Working through a minibinder interface on a response regulatory domain

The target is a response regulatory domain-containing protein from Alcaligenaceae, and the sequence below may be one domain of it. Domains of this family act as switches in bacterial signalling, typically controlled by phosphorylation of an aspartate.

Target sequence: MTVMSRHILVVDDDPQGLAVLKEIFAELGFQVMGVGSGDEATALLESDAPIDLVVTDVYMPGVTGLDVFQAARKRDPHLPVLYITGFIPPPLQEILAKASRTLVLQKPFELSALLRALDQVIPLGAGGAPAREAG

The site on the target combines two kinds of surface. Its helices offer L66, D67, F69, Q70, P91, L92, I95, L96 and K98, a largely greasy patch with a few polar or charged residues among them. Its loops offer D13, the run from V58 to T64, P89 and A99. The loop run includes backbone groups that a binder can reach with hydrogen bonds.

The binder is a minibinder of 71 residues. It meets the target mainly through its helices 2 and 3 and the loop between them.

Starting binder sequence: MKKLSEEKKEKIRKKFVKEHPDLAPYFTEEDYERSVKAFEEFAEIVDLTEEEAEKLFYLIMVIYAYVKKRQ

Predicted structure:
Amino acid sequence: MTVMSRHILVVDDDPQGLAVLKEIFAELGFQVMGVGSGDEATALLESDAPIDLVVTDVYMPGVTGLDVFQAARKRDPHLPVLYITGFIPPPLQEILAKASRTLVLQKPFELSALLRALDQVIPLGAGGAPAREAG
Amino acid sequence: MKKLSEEKKEKIRKKFVKEHPDLAPYFTEEDYERSVKAFEEFAEIVDLTEEEAEKLFYLIMVIYAYVKKRQ
Repeated sequence: MTVMSRHILVVDDDPQGLAVLKEIFAELGFQVMGVGSGDEATALLESDAPIDLVVTDVYMPGVTGLDVFQAARKRDPHLPVLYITGFIPPPLQEILAKASRTLVLQKPFELSALLRALDQVIPLGAGGAPAREAG
Repeated sequence: MKKLSEEKKEKIRKKFVKEHPDLAPYFTEEDYERSVKAFEEFAEIVDLTEEEAEKLFYLIMVIYAYVKKRQ
């Protein structure tokens, strides 16, 4: 999968967490927009900004990750959402993941788990996935 | 079955208050109204069983109270 044309919105109210996530996704080849609040995220989702994936924490003051998810799906019912969060009760994780193209990744996570999550929520071929000619 | 009756929502709110005395003081009437709205919008997007709807509504209230307590 090529991610060079993919725009990611990353939402995390922890400045250190946001900086780490932005760096990780930039290293993976995404064009990253990072914001520190759910309010900023919903404003971008309601704009014409290109967004192909939303990565959001659940627990944020004011506008939460659920609110961000809802804004994402109002914009595009098929817009993938990846929750990255530290604590999550299993029933909440299961319910959130019932939405199409949605997964929950619990912090701390290994890069391999992140890559698997991305493969599951981003449709193959839609993002210009590499031909995988090596395989 | 995707939405909760007013009686069910009230019962779930009482359960939240009873089970989370540490969080309930941070949970305002505005937070309740936001919880109702967030639940209803999610239920329009995702098809939930009655049990899942009850759990989700309860957990949304926990989320709002928890993030307020953290403030």

Every structure and every verdict below is a prediction model's opinion of the interface; nothing here has been measured in a laboratory. Each mutant is compared with the template, meaning the best design so far, and a mutation joins the template only when the mutant ranks above it.

1. Q: The first template is the starting design. Binder residue A38 sits in helix 2, and the mutation is A38G. What does removing its small side chain do?
A: A38G is predicted to be tolerated, ranking about level with the template, which stays unchanged. In the template, the backbone of A38 hydrogen-bonds to target Q70, and G38 keeps that bond. Binder R34 loses its hydrogen bond to the backbone of target G62, yet the ranking hardly moves. The likely reason is that alanine's methyl group is too small to contribute much here.

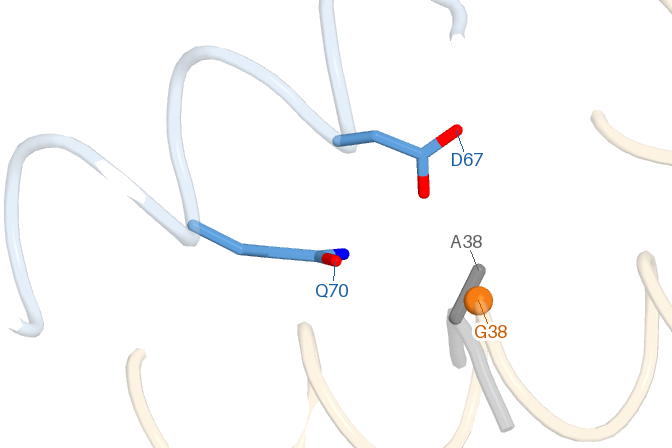
Close-up of A38G with target residues D67 and Q70; the old side chain is gray, the new one orange and the target's residues blue. The close-ups each come from a single predicted structure, whose polar contacts are dashed; the description keeps to bonds found in a majority of the models.

2. Q: R34 is also in helix 2 of the binder. The mutation R34Q replaces a long, positively charged side chain with a shorter, neutral one. How does the mutant compare?
A: R34Q is predicted to be harmless, with no real change in rank, so the template is kept. The side chain of R34 hydrogen-bonds to the backbone of target G62, whereas Q34 holds no steady contact with the target. Presumably this one polar contact adds little to the predicted interface as it stands in this template.

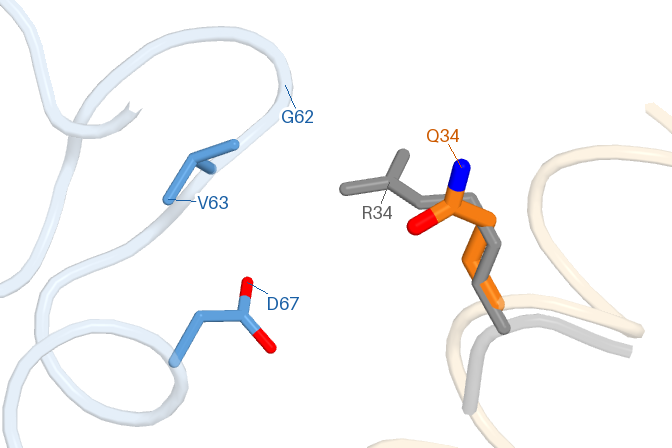
Close-up of R34Q with target residues G62, V63 and D67.

3. Q: L59 lies in helix 3 of the binder. The mutation L59E exchanges a greasy side chain for a negatively charged one. Does the interface accept the charge?
A: L59E outperforms the template in silico and becomes the new template. L59 rests against target P91 and L92, while E59 touches P89 and L92. Nearby, binder I63 picks up contacts with target V58 and T64, and binder E41 lets go of Q70. These shifts don't fully explain the gain, but they suggest that position 59 doesn't need a purely greasy side chain.

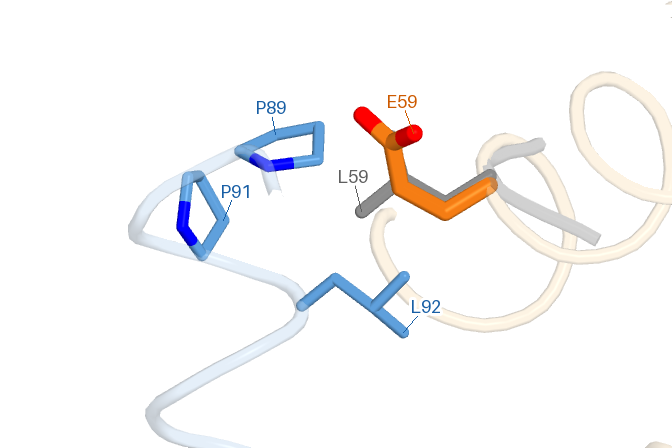
Close-up of L59E with target residues P89, P91 and L92.

4. Q: The template now carries E59. One turn or so earlier in helix 3 is binder residue L56, and the mutation is L56F. Does a larger, aromatic side chain help?
A: L56F is predicted to be tolerated, but it brings no clear gain, and the template stays as it is. L56 touches only target I95; F56 reaches L92, I95 and L96. Around it, binder F42 trades its contact with target L66 for one with A99, and I63 gains L66. The wider contact earns nothing visible in the ranking, a reminder that more contacts don't guarantee a better prediction.

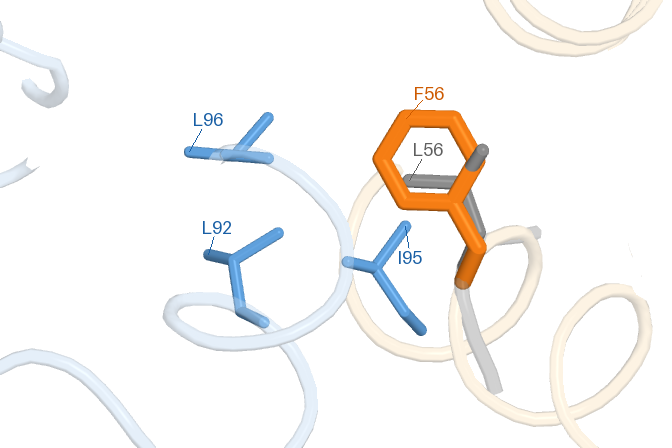
Close-up of L56F with target residues L92, I95 and L96.

5. Q: F42 is in helix 2 of the binder. The mutation F42L keeps the side chain greasy but makes it smaller and removes the ring. Is greasiness enough?
A: F42L is predicted to be strongly damaging, falling far below the template, which is retained. F42 spans target L66, F69, I95 and L96. L42 still meets L66 and F69 and adds Q70, but it loses both I95 and L96. The smaller side chain probably can't fill the same space, and a new contact between binder I63 and target L66 doesn't make up for it.

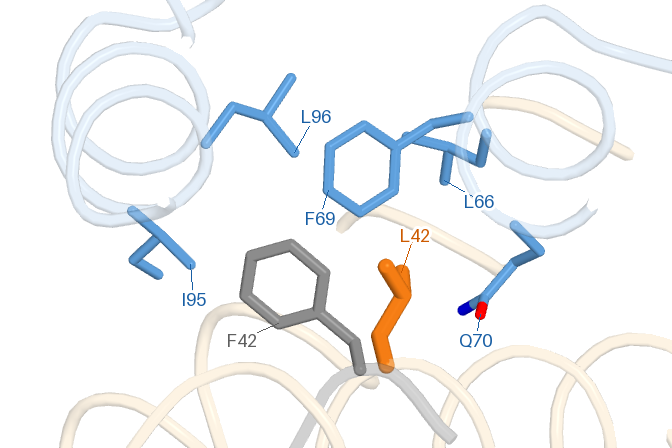
Close-up of F42L with target residues L66, F69, Q70, I95 and L96.

6. Q: L48 belongs to the loop between helices 2 and 3 of the binder. The mutation L48Q puts a polar side chain in place of a greasy one. What happens at this edge of the interface?
A: L48Q underperforms the template in silico by a wide margin, so L48 stays. The size of the drop is striking, because L48 makes only marginal contact with target I95 and K98. With Q48, the model no longer places the residue reliably against the target. The few contacts lost can't account for the result; the swap from greasy to polar may matter in some way they don't show.

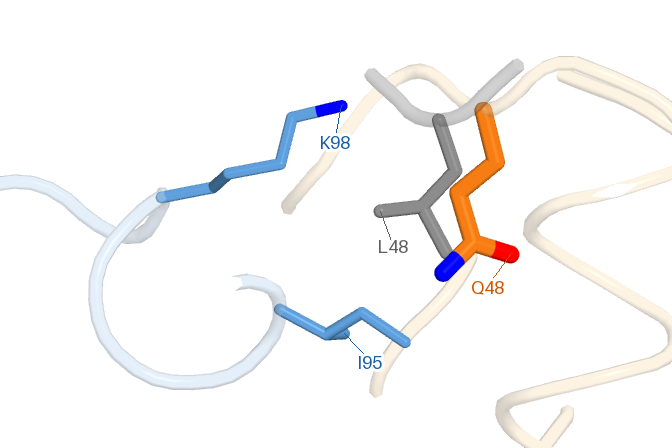
Close-up of L48Q with target residues I95 and K98.

7. Q: Q71 is the last residue of the binder, just beyond helix 3. The mutation Q71Y adds a large aromatic side chain with a hydroxyl group. Is the extra reach useful?
A: Q71Y is predicted to be harmful, ranking plainly worse, and the template carries on without it. Q71 touches target P61. Y71 keeps that contact and adds a hydrogen bond to target D13, so by contacts alone it ought to look better. Nothing in the contacts explains the loss.

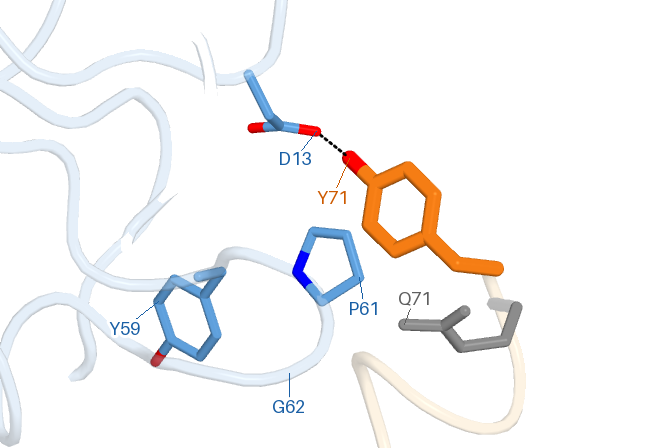
Close-up of Q71Y with target residues D13, Y59, P61 and G62.

8. Q: Y66 is in helix 3 of the binder. The mutation Y66W replaces one aromatic side chain with a bulkier one. Are the two interchangeable here?
A: Y66W is predicted to be highly damaging, and the template keeps Y66. Both Y66 and W66 lie against target Y59, so the direct contact looks the same. Elsewhere, binder F42 loses target L66 while E41 regains Q70. The contacts give no full account of so large a drop, though tryptophan's greater bulk may be hard to fit.

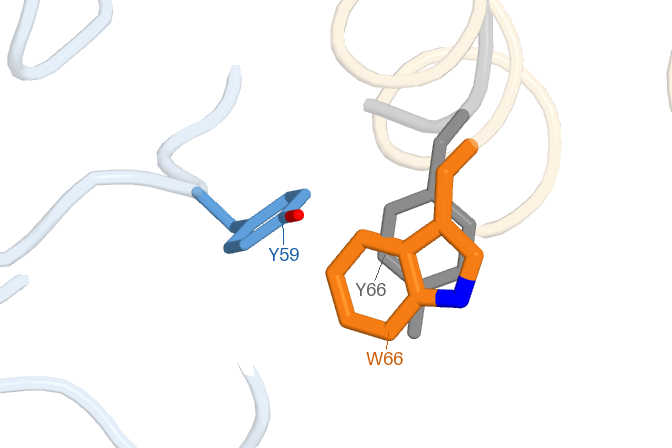
Close-up of Y66W with target residue Y59.

9. Q: Back in helix 2, position 38 of the binder is tested again, this time with the mutation A38F. What does a large aromatic side chain do where alanine sits?
A: A38F is predicted to be advantageous, and the template now carries both E59 and F38. A38 has only slight contact with target L66 and Q70, whereas F38 covers L66, F69, Q70 and L96. Binder E41 also gains a hydrogen bond to Q70. Some neighbours rearrange: F42 swaps target L66 for A99, I63 swaps T64 for L66, and V67 loses P61. The likeliest reason for the gain is that a big greasy side chain suits this mostly greasy patch.

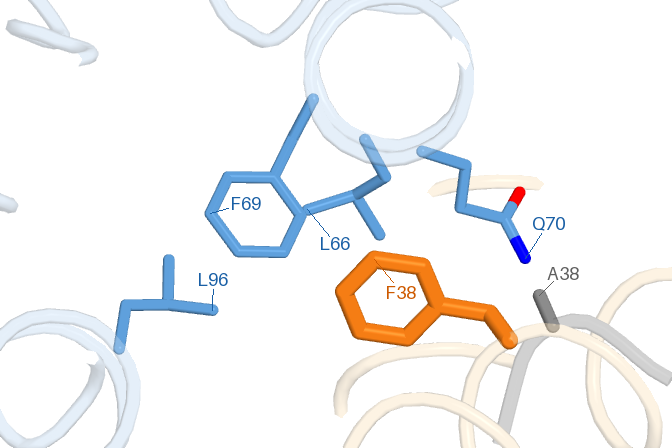
Close-up of A38F with target residues L66, F69, Q70 and L96.

10. Q: I63 is in the middle of the helix 3 surface of the binder. The mutation I63T gives a smaller, more polar side chain. Can the interface spare the isoleucine?
A: I63T underperforms the template in silico, by a plain margin, and is not carried forward. I63 touches target V58, Y59, L66 and L92; T63 holds on to only Y59 and L66. Binder L48 gains a contact with target K98, but the backbone hydrogen bond from binder D47 to K98 disappears. Lost greasy contact at position 63 is a reasonable explanation.

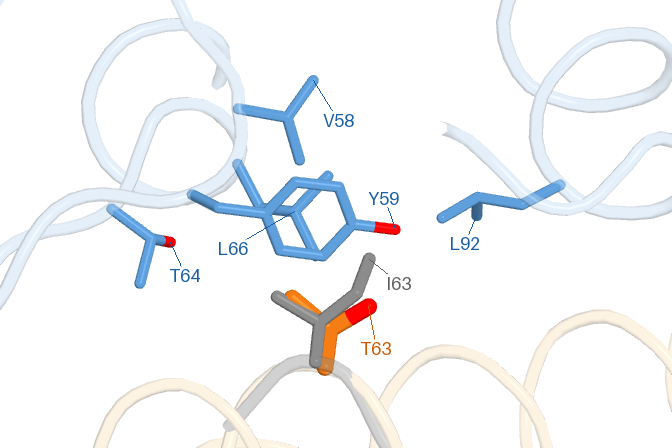
Close-up of I63T with target residues V58, Y59, T64, L66 and L92.

11. Q: F42 comes up again, now in a template with F38 beside it in helix 2. The mutation F42V shrinks the side chain even further than leucine would. How does the mutant rank?
A: F42V is predicted to be severely harmful, and the template keeps its phenylalanine. F42 now reaches target F69, I95, L96 and A99, but the model finds no dependable placement for V42. As with leucine at this position, the side chain is probably too small to replace the ring.

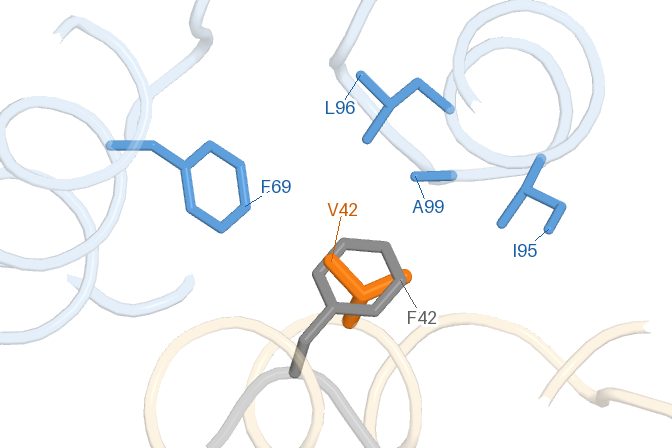
Close-up of F42V with target residues F69, I95, L96 and A99.

12. Q: Position 59 in helix 3 of the binder, now glutamate, is also revisited. The mutation is E59P. Does proline work there?
A: E59P falls far short of the template in silico, and E59 remains. E59 touches target P89 and L92, while P59 touches only L92. The backbone hydrogen bond between binder D47 and target K98 is lost too. Proline tends to disrupt helices, which is the probable cause.

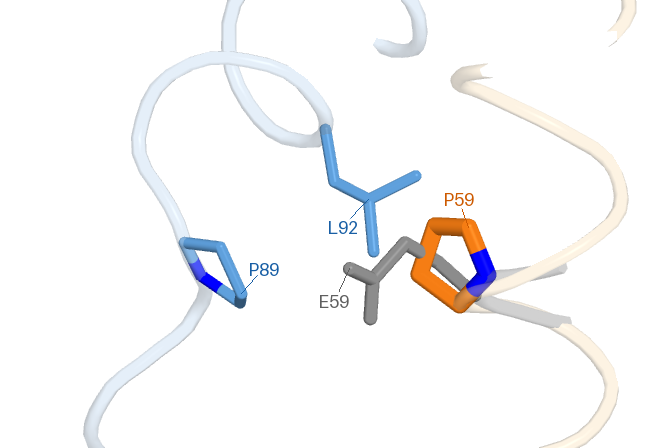
Close-up of E59P with target residues P89 and L92.

13. Q: V67 sits near the end of helix 3 in the binder. The mutation V67S trades a greasy side chain for a small polar one. What does this do against the target's loop?
A: V67S is predicted to be highly advantageous, far above the previous best, and the template now carries F38, E59 and S67. V67 rests against target Y59, M60 and T64. The side chain of S67 instead hydrogen-bonds to the backbone of M60 and G62, and its own backbone bonds with that of G62. Binder K55 gains P91 and I63 gains T64, while Q71 loses P61. A small polar side chain plausibly suits the exposed backbone of this loop better than a greasy one.

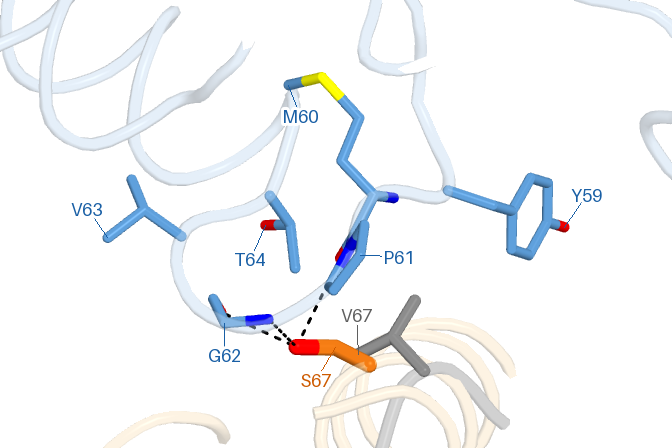
Close-up of V67S with target residues Y59, M60, P61, G62, V63 and T64.

14. Q: I60 is in helix 3 of the binder. The mutation I60W installs the largest natural side chain. Is there room for it?
A: I60W is predicted to be very damaging, so I60 stays in the template. I60 makes a single contact, with target L66, and W60 can't be placed with any confidence. Tryptophan is probably too bulky for this position.

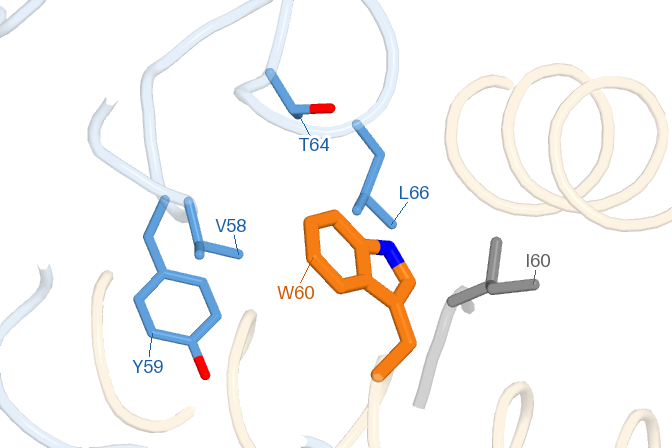
Close-up of I60W with target residues V58, Y59, T64 and L66.

15. Q: Position 42 of the binder gets a third variant, F42Y, which keeps the ring and adds a hydroxyl group. Does the added polarity matter?
A: F42Y is predicted to be harmless, staying about level with the template, which does not change. F42 touches target F69, I95, L96 and A99. Y42 keeps F69, I95 and A99, and its side chain hydrogen-bonds to the backbone of I95 and L96. Since both smaller, ringless side chains fare far worse, size and aromaticity seem to be what this position needs.

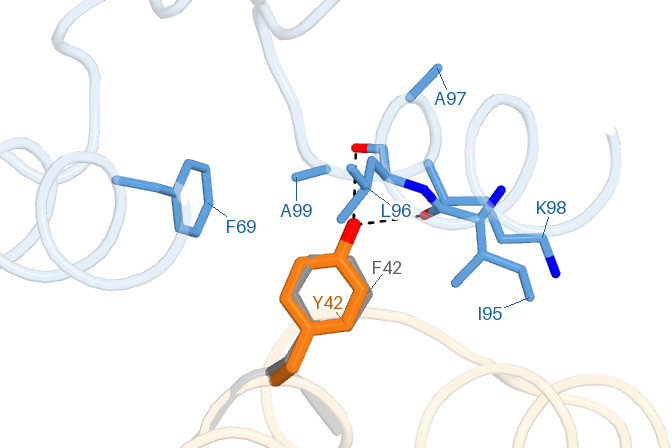
Close-up of F42Y with target residues F69, I95, L96, A97, K98 and A99.

16. Q: The binder's final residue is tested once more, with the mutation Q71E. Does a negative charge change anything?
A: Q71E is predicted to be tolerated, with no meaningful shift in rank, and Q71 is kept. Q71 touches target G62, and E71 touches both P61 and G62. The two side chains are close in size, which may be why the exchange matters so little.

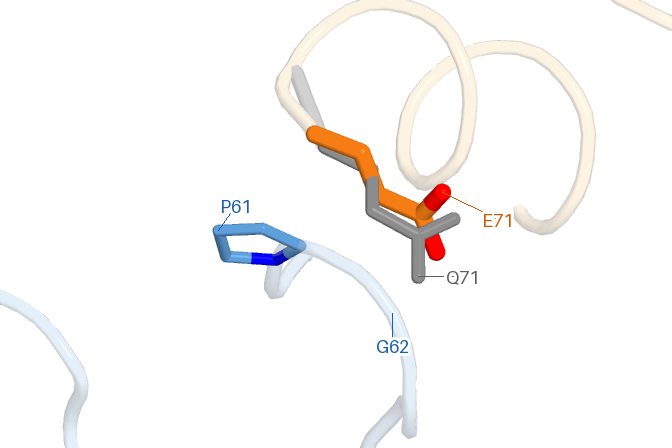
Close-up of Q71E with target residues P61 and G62.

17. Q: E41 lies in helix 2 of the binder. The mutation E41M replaces a charged side chain with a greasy one of similar length. Which does the site favor?
A: Neither clearly: E41M performs on a par with the template in silico, and E41 stays. E41 hydrogen-bonds to target Q70, while M41 gives up that bond but lies against F69 and Q70. Binder Y64 gains D67, and S67 touches G62 but loses its hydrogen bond to the backbone of M60. Gains and losses may simply balance.

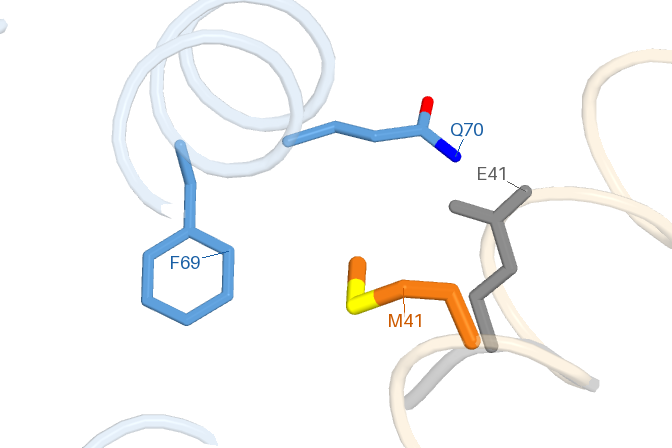
Close-up of E41M with target residues F69 and Q70.

The best design overall is therefore the mutant from question 13, which carries A38F, L59E and V67S. It is predicted to be far better than the starting design, and its modelled interface is confident.

Final binder sequence: MKKLSEEKKEKIRKKFVKEHPDLAPYFTEEDYERSVKFFEEFAEIVDLTEEEAEKLFYEIMVIYAYSKKRQ

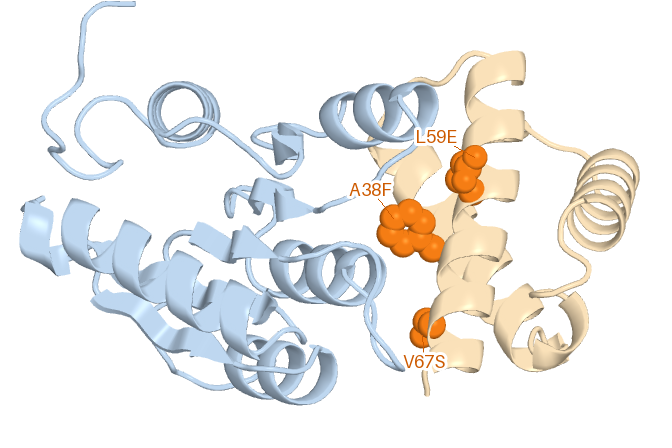
The whole final complex, with the target in pale blue, the binder in pale orange, and the side chains that differ from the start as orange spheres.

What does this target want from a binder? The predictions favor large aromatic side chains from helix 2 against the greasy patch around target L66, F69, I95 and L96. At position 42, phenylalanine and tyrosine rank alike, while leucine and valine rank far lower. At position 38, phenylalanine beats alanine, and glycine does no better than alanine.

Helix 3 is more selective. Position 63 favors greasy isoleucine over threonine, and position 60 favors isoleucine over tryptophan. Position 66 favors tyrosine over tryptophan, although the contacts don't show why. Position 59 favors glutamate over leucine, and proline should be avoided there. Position 67, facing the loop at target M60 and G62, favors a small polar serine that can hydrogen-bond to the loop's backbone.

Other positions are more forgiving, at least in the templates where they are tested. Glutamine at 34, phenylalanine at 56 and methionine at 41 change little. At 71, glutamate is tolerated but tyrosine is not favored. Position 48 is a warning: leucine has little contact with the target, yet glutamine there is predicted to be very harmful.

Two broader lessons follow. The predictions favor matching each side chain to its local surface, with bulk over the greasy patch and small polarity at the loop backbone. They also advise against judging a mutation by its number of contacts, since Q71Y gains a hydrogen bond and still ranks worse. Whether any of these designs really binds remains unknown.